# Substitutions in a nanobody against a zinc finger CGNR domain-containing protein

Target, an actinomycete zinc finger CGNR domain-containing protein: MEFPLLGTEPLAVEFANTWYDDGAVDYLATPELVRGWFQAYGDAHDAGVHRVPTRDAGRVRELRGHVHRLLAAVADGRHPGPDPIAAVNDCAALAYSSVRLTWPSGGRPSASTDSATSGTTRLLAALASEAIELAAGDDRIGRCEGPGCRMLFVRTHGRRRFCHASCSQRGRQARYYRKTH

Starting nanobody, numbered sequentially: QVQLVESGGGVVQTGDSLMLSCTVSGHGSRPYAAGWFRQTPRKQREFVAAIRLVDGSEIYGNSVKGRFTVSRDNAKNMVYLRMNSLKPEDTAVYFCAVSRYLYFRIMPEEVYAYWGQGTQVTVSS

Predicted starting complex, target first:
């Protein structure tokens, strides 16, 4: 399975869709899959700035769970509970910087900006911020009505019912993924 | 609600350089990407360059790669397009645009929700 799964949606929605079929399919199940997701982002834009160290995979998967719960609840017209809200708020706050004083014993004081210097942290903060904007904004989030497809998507206009013309194909891909992973 | 104003267009000669600026203002969410597009009277609008505002990563259209540089100043809410080694083929109305969301791909026009009015660049042979 190559990422992105839909390719046409905001990145936070693409991210949420990596948790599929109520968790029976987890497209970010391993650190390698997490790295693959971020590398597809970097490769698609010739950016190369979105490397994800193996140690960060757990943090990525944790935010993904909360973003999925938030956006799925929005799509269903339900409150997600407090945990997803707190998680996206805390993560989005990492996009801001603060000045820090460092003064080693016997050394000189220095000031630095404590900001998201990691590509992973910066991207996760952007994803969290986007999830908040989607949840609170005027754009509606829907679920695909295709057989066996429950992918989230943004309804830009009208009464769009399907995430993509080939939504049944995505259901088959998810079943194939479960059999091989 | 988001407003974009381009400036810096004008008439220059082949080989000259020019810098376009785009001021991004308004209420609401911070944009995630900024892009430059150009339009001639007889052709479809062409992607020129884009930058992700979250991390500064840049992408360029094939016809301008190596000659143009996109950049940003987040403190001033400004996006720039430096155009070097201009050719008559670069003559167009240049538009800046910003996305409401972060996308895997930022070359397609469809990801840009807000557009400026455009600024004319004319390159004399």
């Amino acid at each position: 399975m190559e990422f992105p799964l839909l390719g046409t949606e905001p990145l936070a929605v693409e991210f949420a869709n990596t948790w599929y079929d109520d968790g029976a399919v987890d497209y970010l199940a391993t650190p390698e899959l997490v790295r693959g997701w971020f590398q597809a982002y970097g490769d698609a834009h010739d950016a190369g700035v979105h490397r994800v160290p193996t140690r960060d995979a757990g943090r990525v998967r944790e935010l993904r769970g909360h973003v999925h719960r938030l956006l799925a609840a929005v799509a269903d017209g339900r409150h997600p509970g407090p945990d997803p809200i707190a998680a996206v708020n805390d993560c989005a706050a990492l996009a801001y910087s603060s000045v820090r004083l460092t003064w080693p014993s016997g050394g000189r004081p220095s000031a630095s900006t404590d900001s998201a210097t990691s590509g992973t942290t910066r991207l996760l903060a952007a994803l969290a911020s986007e999830a908040i904007e989607l949840a609170a904004g005027d754009d509606r989030i829907g679920r695909c009505e295709g057989p066996g497809c429950r992918m989230l998507f943004v309804r830009t206009h009208g009464r769009r019912r399907f995430c993509h013309a080939s939504c049944s194909q995505r259901g088959r891909q998810a079943r194939y993924y479960r059999k091989t992973h | 609600q988001v407003q974009l104003v381009e400036s810096g267009g004008g008439v220059v000669q082949t080989g000259d350089s020019l810098m376009l600026s785009c001021t991004v203002s308004g209420h609401g969410s911070r944009p995630y990407a900024a892009g430059w597009f150009r339009q001639t009277p007889r052709k479809q609008r062409e992607f020129v360059a884009a930058i992700r505002l979250v991390d500064g990563s840049e992408i360029y259209g094939n016809s301008v790669k190596g000659r143009f540089t996109v950049s940003r100043d987040n403190a001033k809410n400004m996006v720039y397009l430096r155009m070097n080694s201009l050719k008559p083929e670069d003559t167009a109305v240049y538009f800046c645009a910003v996305s409401r969301y972060l996308y895997f791909r930022i070359m397609p026009e469809e990801v840009y929700a807000y557009w400026g009015q455009g600024t004319q660049v004319t390159v004399s042979s």

All structures and binding effects described here are computed rather than measured.

## Y103N+F104L

In the binder's CDR3, Tyr103 lies against target Glu9 and Pro10, while Phe104 sits among Pro4, Leu11, Glu14, Trp37, Ala40 and Tyr41. The variant's predicted grip is far looser than before. It cannot be placed reliably, but two smaller side chains probably leave this largely nonpolar surface poorly covered. The starting design remains the template.

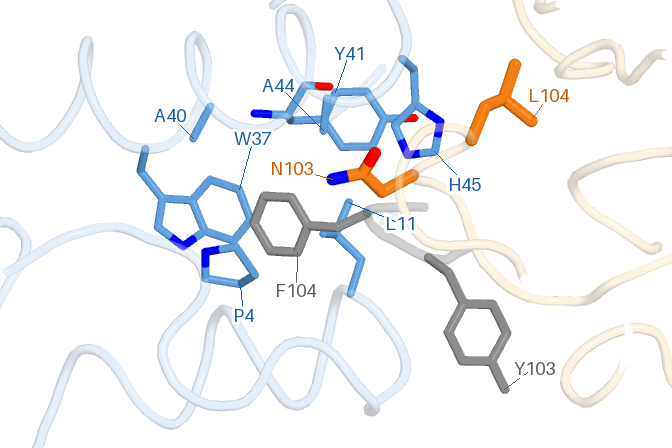
Y103N+F104L laid onto the earlier pose near target Leu11, Trp37 and Tyr41, with old side chains gray, new ones orange and target residues blue. These views use one predicted model apiece and draw its polar contacts as dashes; the description keeps to bonds found in a majority of the models.

## E58F+R100K

Glu58 in CDR2 only grazes target His45, and Arg100 in CDR3 forms a salt bridge with target Asp139. Predicted binding with E58F+R100K improves greatly. Phe58 rests on Asp46 and Ala47 and pairs its backbone with that of Asp46, while Lys100 keeps the salt bridge. Removing a negative charge near Asp46 may help, although neither substitution is isolated. Both enter the template.

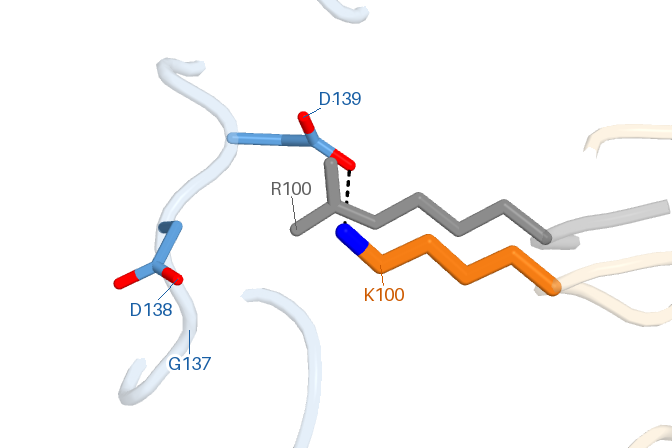
R100K beside target Gly137, Asp138 and Asp139.

## D55E+F104W

Asp55 in CDR2 hydrogen-bonds to target His50, and Phe104 occupies the pocket around target Leu11, Trp37 and Tyr41. When D55E+F104W is made, predicted binding goes down. Glu55 reaches Tyr41 as well as His50, and Trp104 trades Pro4 and Glu14 for Leu5 and Gly7. Binder Arg52 loses its hydrogen bond to His45, and Phe58 leaves Asp46, suggesting that the larger side chains disturb CDR2 in this background. The template is unchanged.

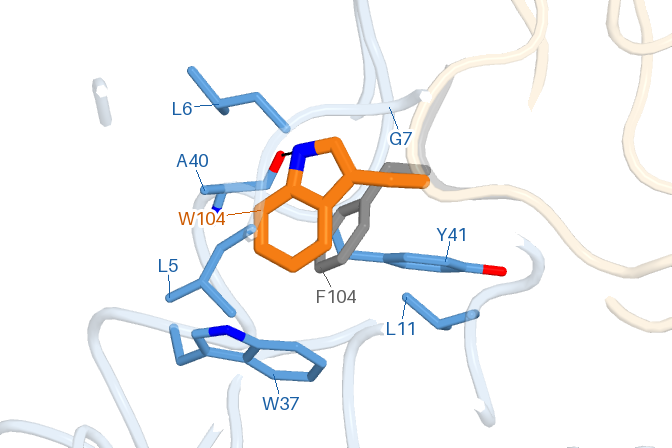
F104W among target Leu5, Gly7, Leu11, Trp37 and Tyr41.

## R52N+D55F

Arg52 in CDR2 lies against target Tyr41 and His45 and hydrogen-bonds to the latter, while Asp55 bonds to target His50. In silico, R52N+D55F should raise affinity. Asn52 has no persistent partner, but Phe55 covers Val49, His50 and Leu123. New nonpolar burial and relief of crowding at position 52 may outweigh the contacts that Phe58 loses with Asp46 and Phe104 with Pro4. This variant becomes the template.

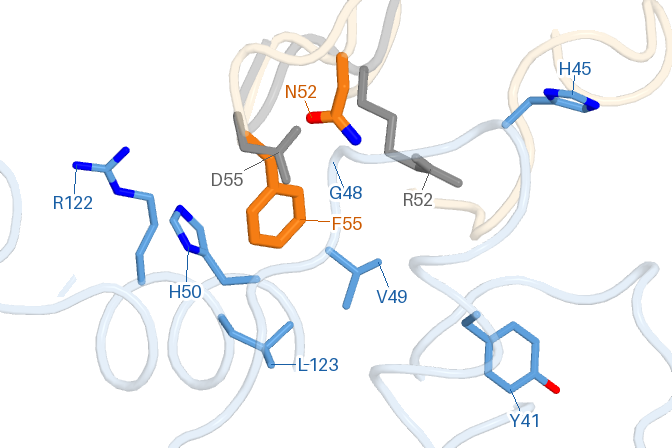
R52N+D55F near target Tyr41, His45, Val49, His50 and Leu123.

## F55E+F104W

Phe55 rests on target Val49, His50 and Leu123, and Phe104 now touches target Leu11, Trp37 and Tyr41. Engineered into the template, F55E+F104W is predicted to tighten binding. Glu55 forms a salt bridge with Arg122, hydrogen-bonds to Tyr41 and His50, and touches Ala47. Trp104 extends the pocket contacts to Phe3, Pro4 and Ala40, and its backbone bonds to His45.

This design differs from the D55E+F104W variant only in having Asn52 instead of Arg52. Asn52 now hydrogen-bonds to Tyr41 and His45, and its smaller size plausibly lets Glu55 and Trp104 settle. Both substitutions are carried forward.

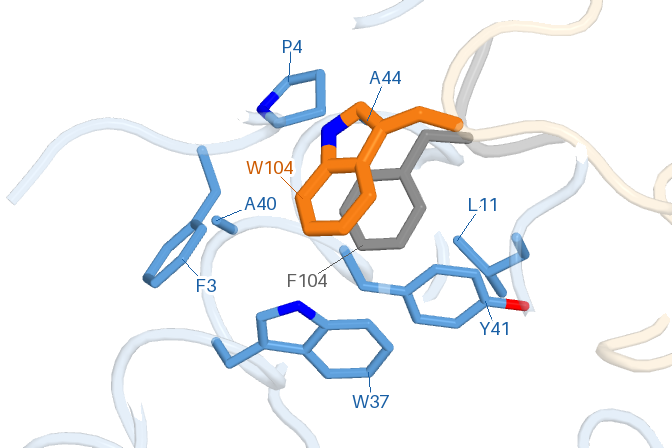
F104W among target Phe3, Pro4, Leu11, Trp37, Ala40 and Tyr41.

## L102M+I106L

In CDR3, Leu102 touches target Leu11 and Tyr41, and its backbone bonds to Leu11 and Glu130. Ile106 leans on target His45. The predicted effect of L102M+I106L on binding is unfavorable. Met102 keeps the backbone bonds but exchanges Tyr41 for Ala126, while Leu106 stays on His45. Binder Asn52 loses its bond to His45, and Tyr32 leaves Glu133. Branched leucine may fit against Tyr41 better than flexible methionine, though I106L could also contribute. Neither is kept.

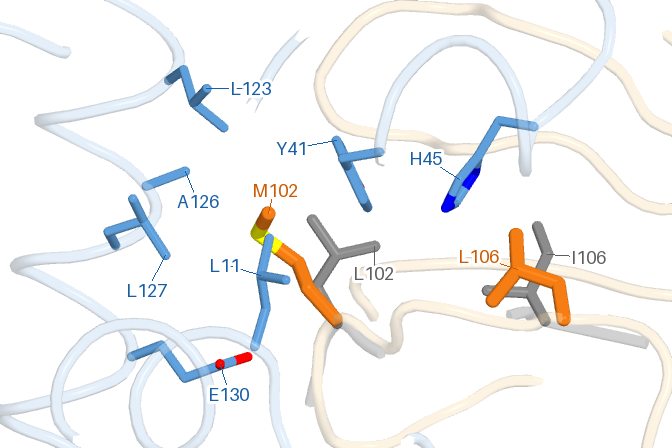
L102M+I106L near target Leu11, Tyr41, His45, Ala126 and Glu130.

## Y32F+W104P

Tyr32 in CDR1 lies along target Glu130 and Glu133, hydrogen-bonding to the backbone of the former and to the latter. Trp104 fills the pocket at target Trp37. The variant's modelled grip is much looser than before. Phe32, lacking a hydroxyl, merely touches Ala126 and Glu130. Pro104 contacts Gly7 and Tyr41 and makes backbone bonds to His45 and Asp46, but leaves most of the pocket empty, a likely cost. The binder shifts, and Asn52 and Glu55 lose their bonds to Tyr41. The template stands.

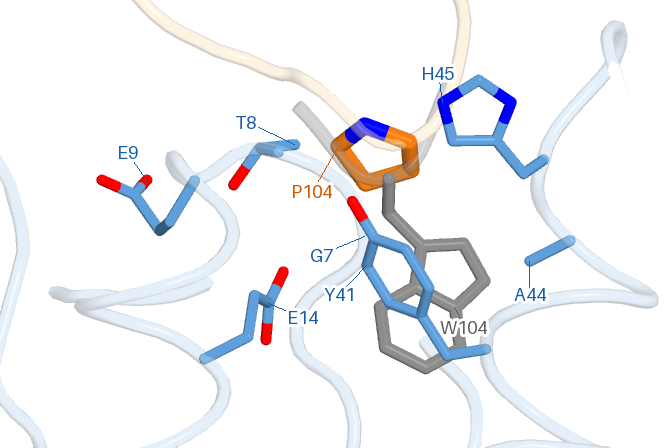
W104P near target Gly7, Tyr41 and His45.

## N52G+Y101W

Asn52 hydrogen-bonds to target Tyr41 and His45. Tyr101 in CDR3 lies against target Pro10, Glu130, Leu134 and Asp139, with a hydrogen bond to Asp139. Computed binding with N52G+Y101W worsens. Gly52 makes no lasting contact, Trp101 exchanges Asp139 for Glu133, and the binder shifts, with Tyr32 losing its hydrogen bonds. Glycine may leave CDR2 less well anchored, but this pair alone cannot assign the cost. Both are discarded.

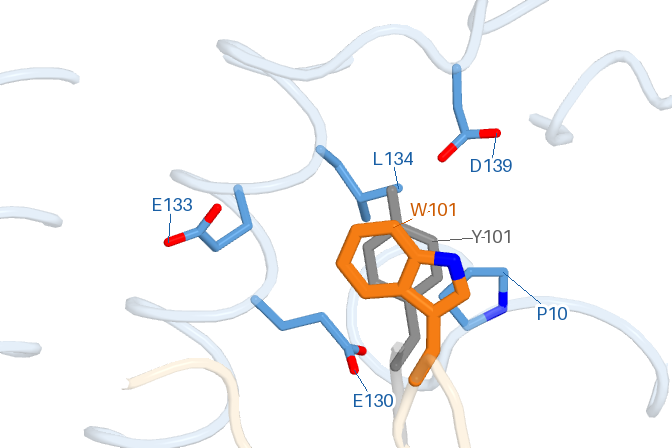
Y101W beside target Pro10, Glu130, Glu133, Leu134 and Asp139.

## N52R+E55N

Binder Asn52 and Glu55 share target Tyr41 and also bond to His45 and His50, respectively, while Glu55 pairs with Arg122. When N52R+E55N is made, predicted binding falls steeply. Neither new residue holds a partner, the binder moves, and its Val54 loses a backbone bond to Arg122. Asn55 lacks glutamate's charge and reach, and the result agrees with the earlier sign that Arg52 suits this background poorly. The template is retained.

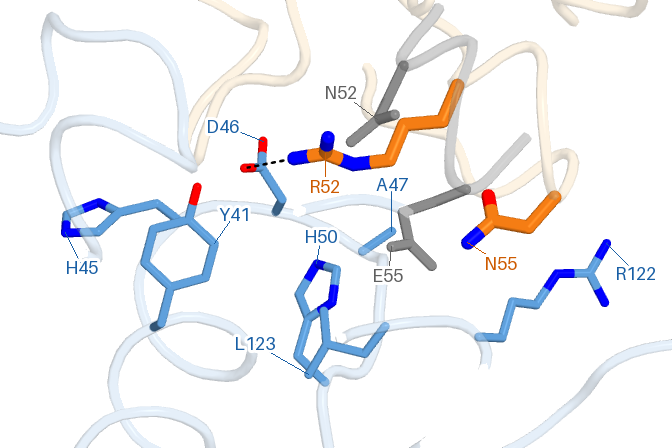
N52R+E55N near target Tyr41, His45, His50 and Arg122.

## Y32E+Y103G

Tyr32 contacts target Glu130 and Glu133. Tyr103 covers target Thr8, Glu9 and Pro10, with its backbone bonded to His45. In silico, Y32E+Y103G should lower affinity sharply. No dependable binding geometry emerges. Glu32 would bring a negative charge up to two glutamates, and Gly103 would remove a ring and loosen CDR3, so either could be responsible. Neither is adopted.

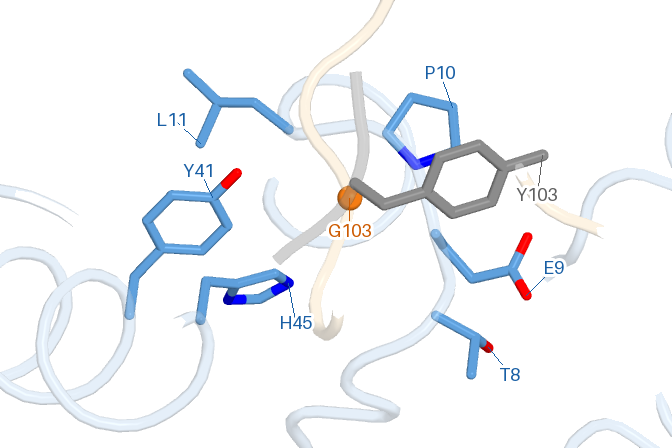
Y103G near target Thr8, Glu9 and Pro10.

## E55D+L102Y

Glu55 links target Tyr41, His50 and Arg122, and Leu102 sits against target Leu11 and Tyr41. Introduced into the template, E55D+L102Y is expected to loosen binding greatly. Asp55 only touches His50, apparently too short to maintain the network. Tyr102 keeps the backbone bonds but leaves Tyr41 for Leu123, Ala126 and a hydrogen bond to His50. As with Met102, departure from Tyr41 accompanies loss of the bond between binder Asn52 and His45. The template stays as it is.

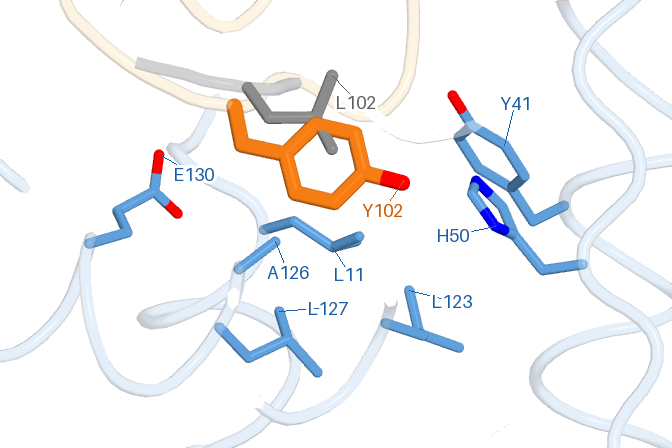
L102Y among target Leu11, Tyr41, His50, Leu123 and Ala126.

## Y101R+Y103I

Binder Tyr101 and Tyr103 both touch target Pro10, the first extending to Leu134 and Asp139 and the second to Thr8 and Glu9. The computed effect of Y101R+Y103I on binding is strongly unfavorable. The variant's position on the target is uncertain. Although arginine could complement the nearby acids, flat rings may matter more around Pro10 than charge does. The pair is not carried forward.

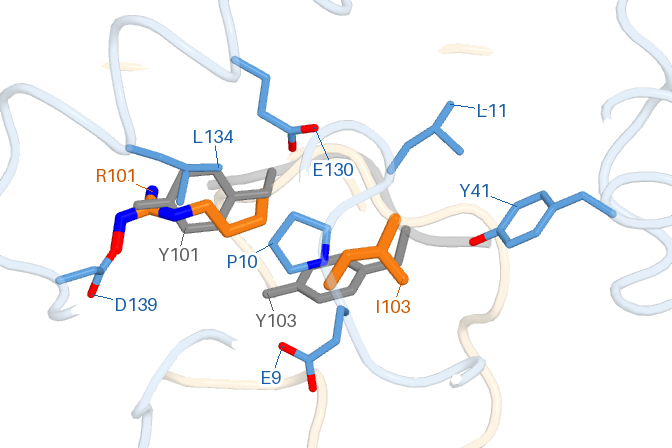
Y101R+Y103I near target Glu9, Pro10, Glu130, Leu134 and Asp139.

## E55D+L102P

Glu55 pairs with target Arg122 and bonds to Tyr41 and His50, while the Leu102 backbone bonds to target Leu11 and Glu130. The variant's predicted grip is far weaker than before, and no credible complex is obtained. Proline has no backbone NH to donate and restricts the loop's shape, which probably compounds the shorter reach of Asp55. The template is unchanged.

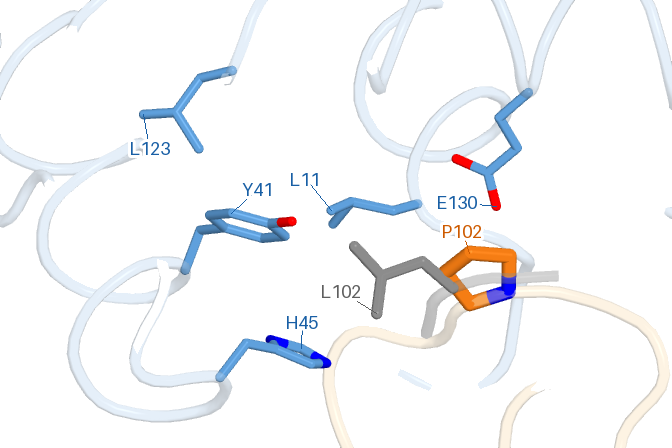
L102P near target Leu11, Tyr41 and Glu130.

## L102G+W104Y

Binder Leu102 and Trp104 both contact target Leu11 and Tyr41, with Trp104 also reaching Phe3, Pro4, Trp37 and Ala40. Modelled binding with L102G+W104Y worsens greatly. The new contacts cannot be resolved. Glycine removes a nonpolar side chain from the center of the interface, and tyrosine may bury its hydroxyl without a partner. Neither is kept.

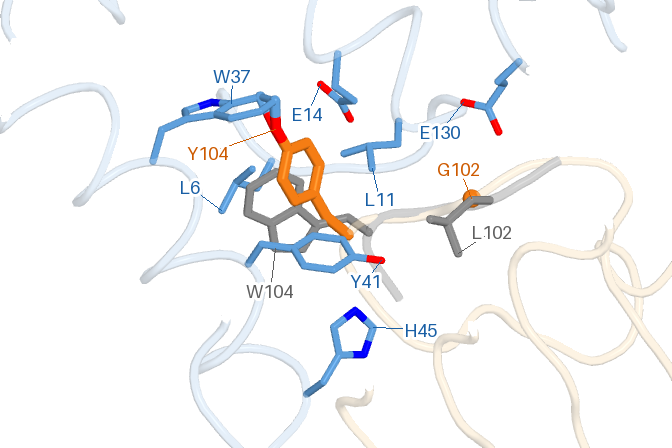
L102G+W104Y near target Leu11, Trp37, Tyr41 and Glu130.

## Y101I+W104M

Tyr101 spans target Pro10 and Leu134, and Trp104 occupies the pocket lined by target Trp37 and Tyr41. When Y101I+W104M is made, predicted binding drops sharply, and the variant finds no well-defined placement. Both replacements are hydrophobic, which suggests that at least one of these sites also needs the breadth and rigidity of a ring. The template stands.

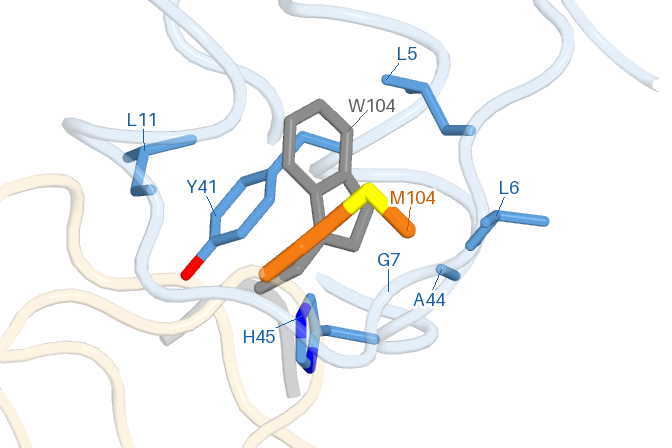
W104M near target Gly7, Leu11, Tyr41 and His45.

## Y101W+R105M

Tyr101 covers target Pro10 and Leu134 and bonds to Asp139, whereas Arg105 in CDR3 only brushes target His45. In silico, Y101W+R105M should leave affinity about the same. Trp101 keeps Pro10, Glu130 and Leu134 and exchanges Asp139 for Glu133, while Met105 has no regular partner. Binder Tyr32 again loses its hydrogen bonds, so these and the Tyr101 bond to Asp139 appear dispensable here. Unless Met105 compensates, this points to Gly52 as the main cost in N52G+Y101W. The template is retained.

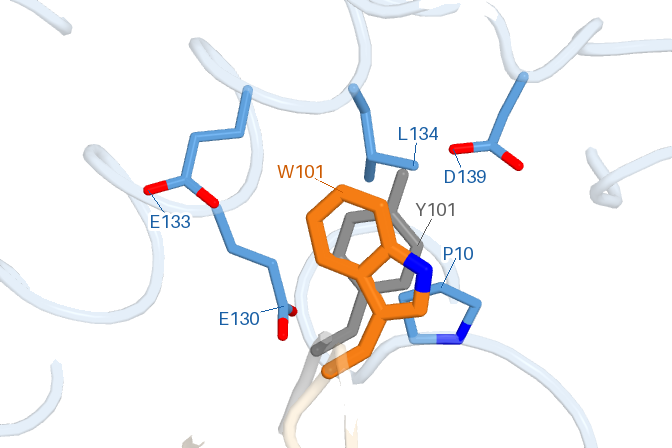
Y101W against target Pro10, Glu130, Glu133 and Leu134.

## Final design and the target's preferences

The best design is the template formed by F55E+F104W. It carries R52N+D55E+E58F+R100K+F104W relative to the start, is predicted to bind far better, and has a confidently modelled interface.

Final sequence: QVQLVESGGGVVQTGDSLMLSCTVSGHGSRPYAAGWFRQTPRKQREFVAAINLVEGSFIYGNSVKGRFTVSRDNAKNMVYLRMNSLKPEDTAVYFCAVSKYLYWRIMPEEVYAYWGQGTQVTVSS

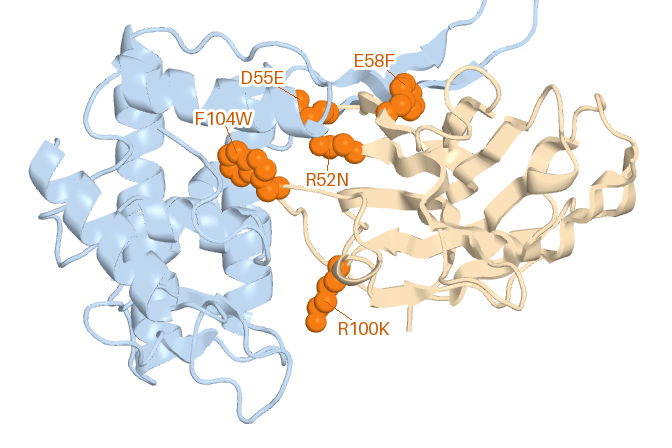
The final complex, with the target pale blue, the binder pale orange and side chains that differ from the start as orange spheres.

The predictions favor a largely aromatic CDR3 core at binder positions 101 to 104. Position 101 suits tyrosine or tryptophan over target Pro10 and Leu134. Position 102 suits leucine against Leu11 and Tyr41, with its backbone free to hydrogen-bond. Position 103 suits tyrosine over Thr8 to Pro10, and position 104 a large nonpolar ring in the pocket at Trp37, preferably tryptophan when Asn52 and Glu55 are present.

In CDR2, the models prefer a compact polar Asn52 beside target Tyr41 and His45, together with a Glu55 long enough to reach Arg122. At the edges, they favor Lys100 opposite Asp139 and Phe58, which arrived together, although Phe58 has no steady target contact in the final design. Tyr32 suits the surface at Glu130 and Glu133.

Because substitutions came in pairs, most individual assignments remain inferences. With that limit, the predictions disfavor removing the rings at 101, 103 or 104, replacing Leu102, shortening Glu55, placing arginine or glycine at 52 in the final background, and putting an acid at 32, opposite the target's glutamates.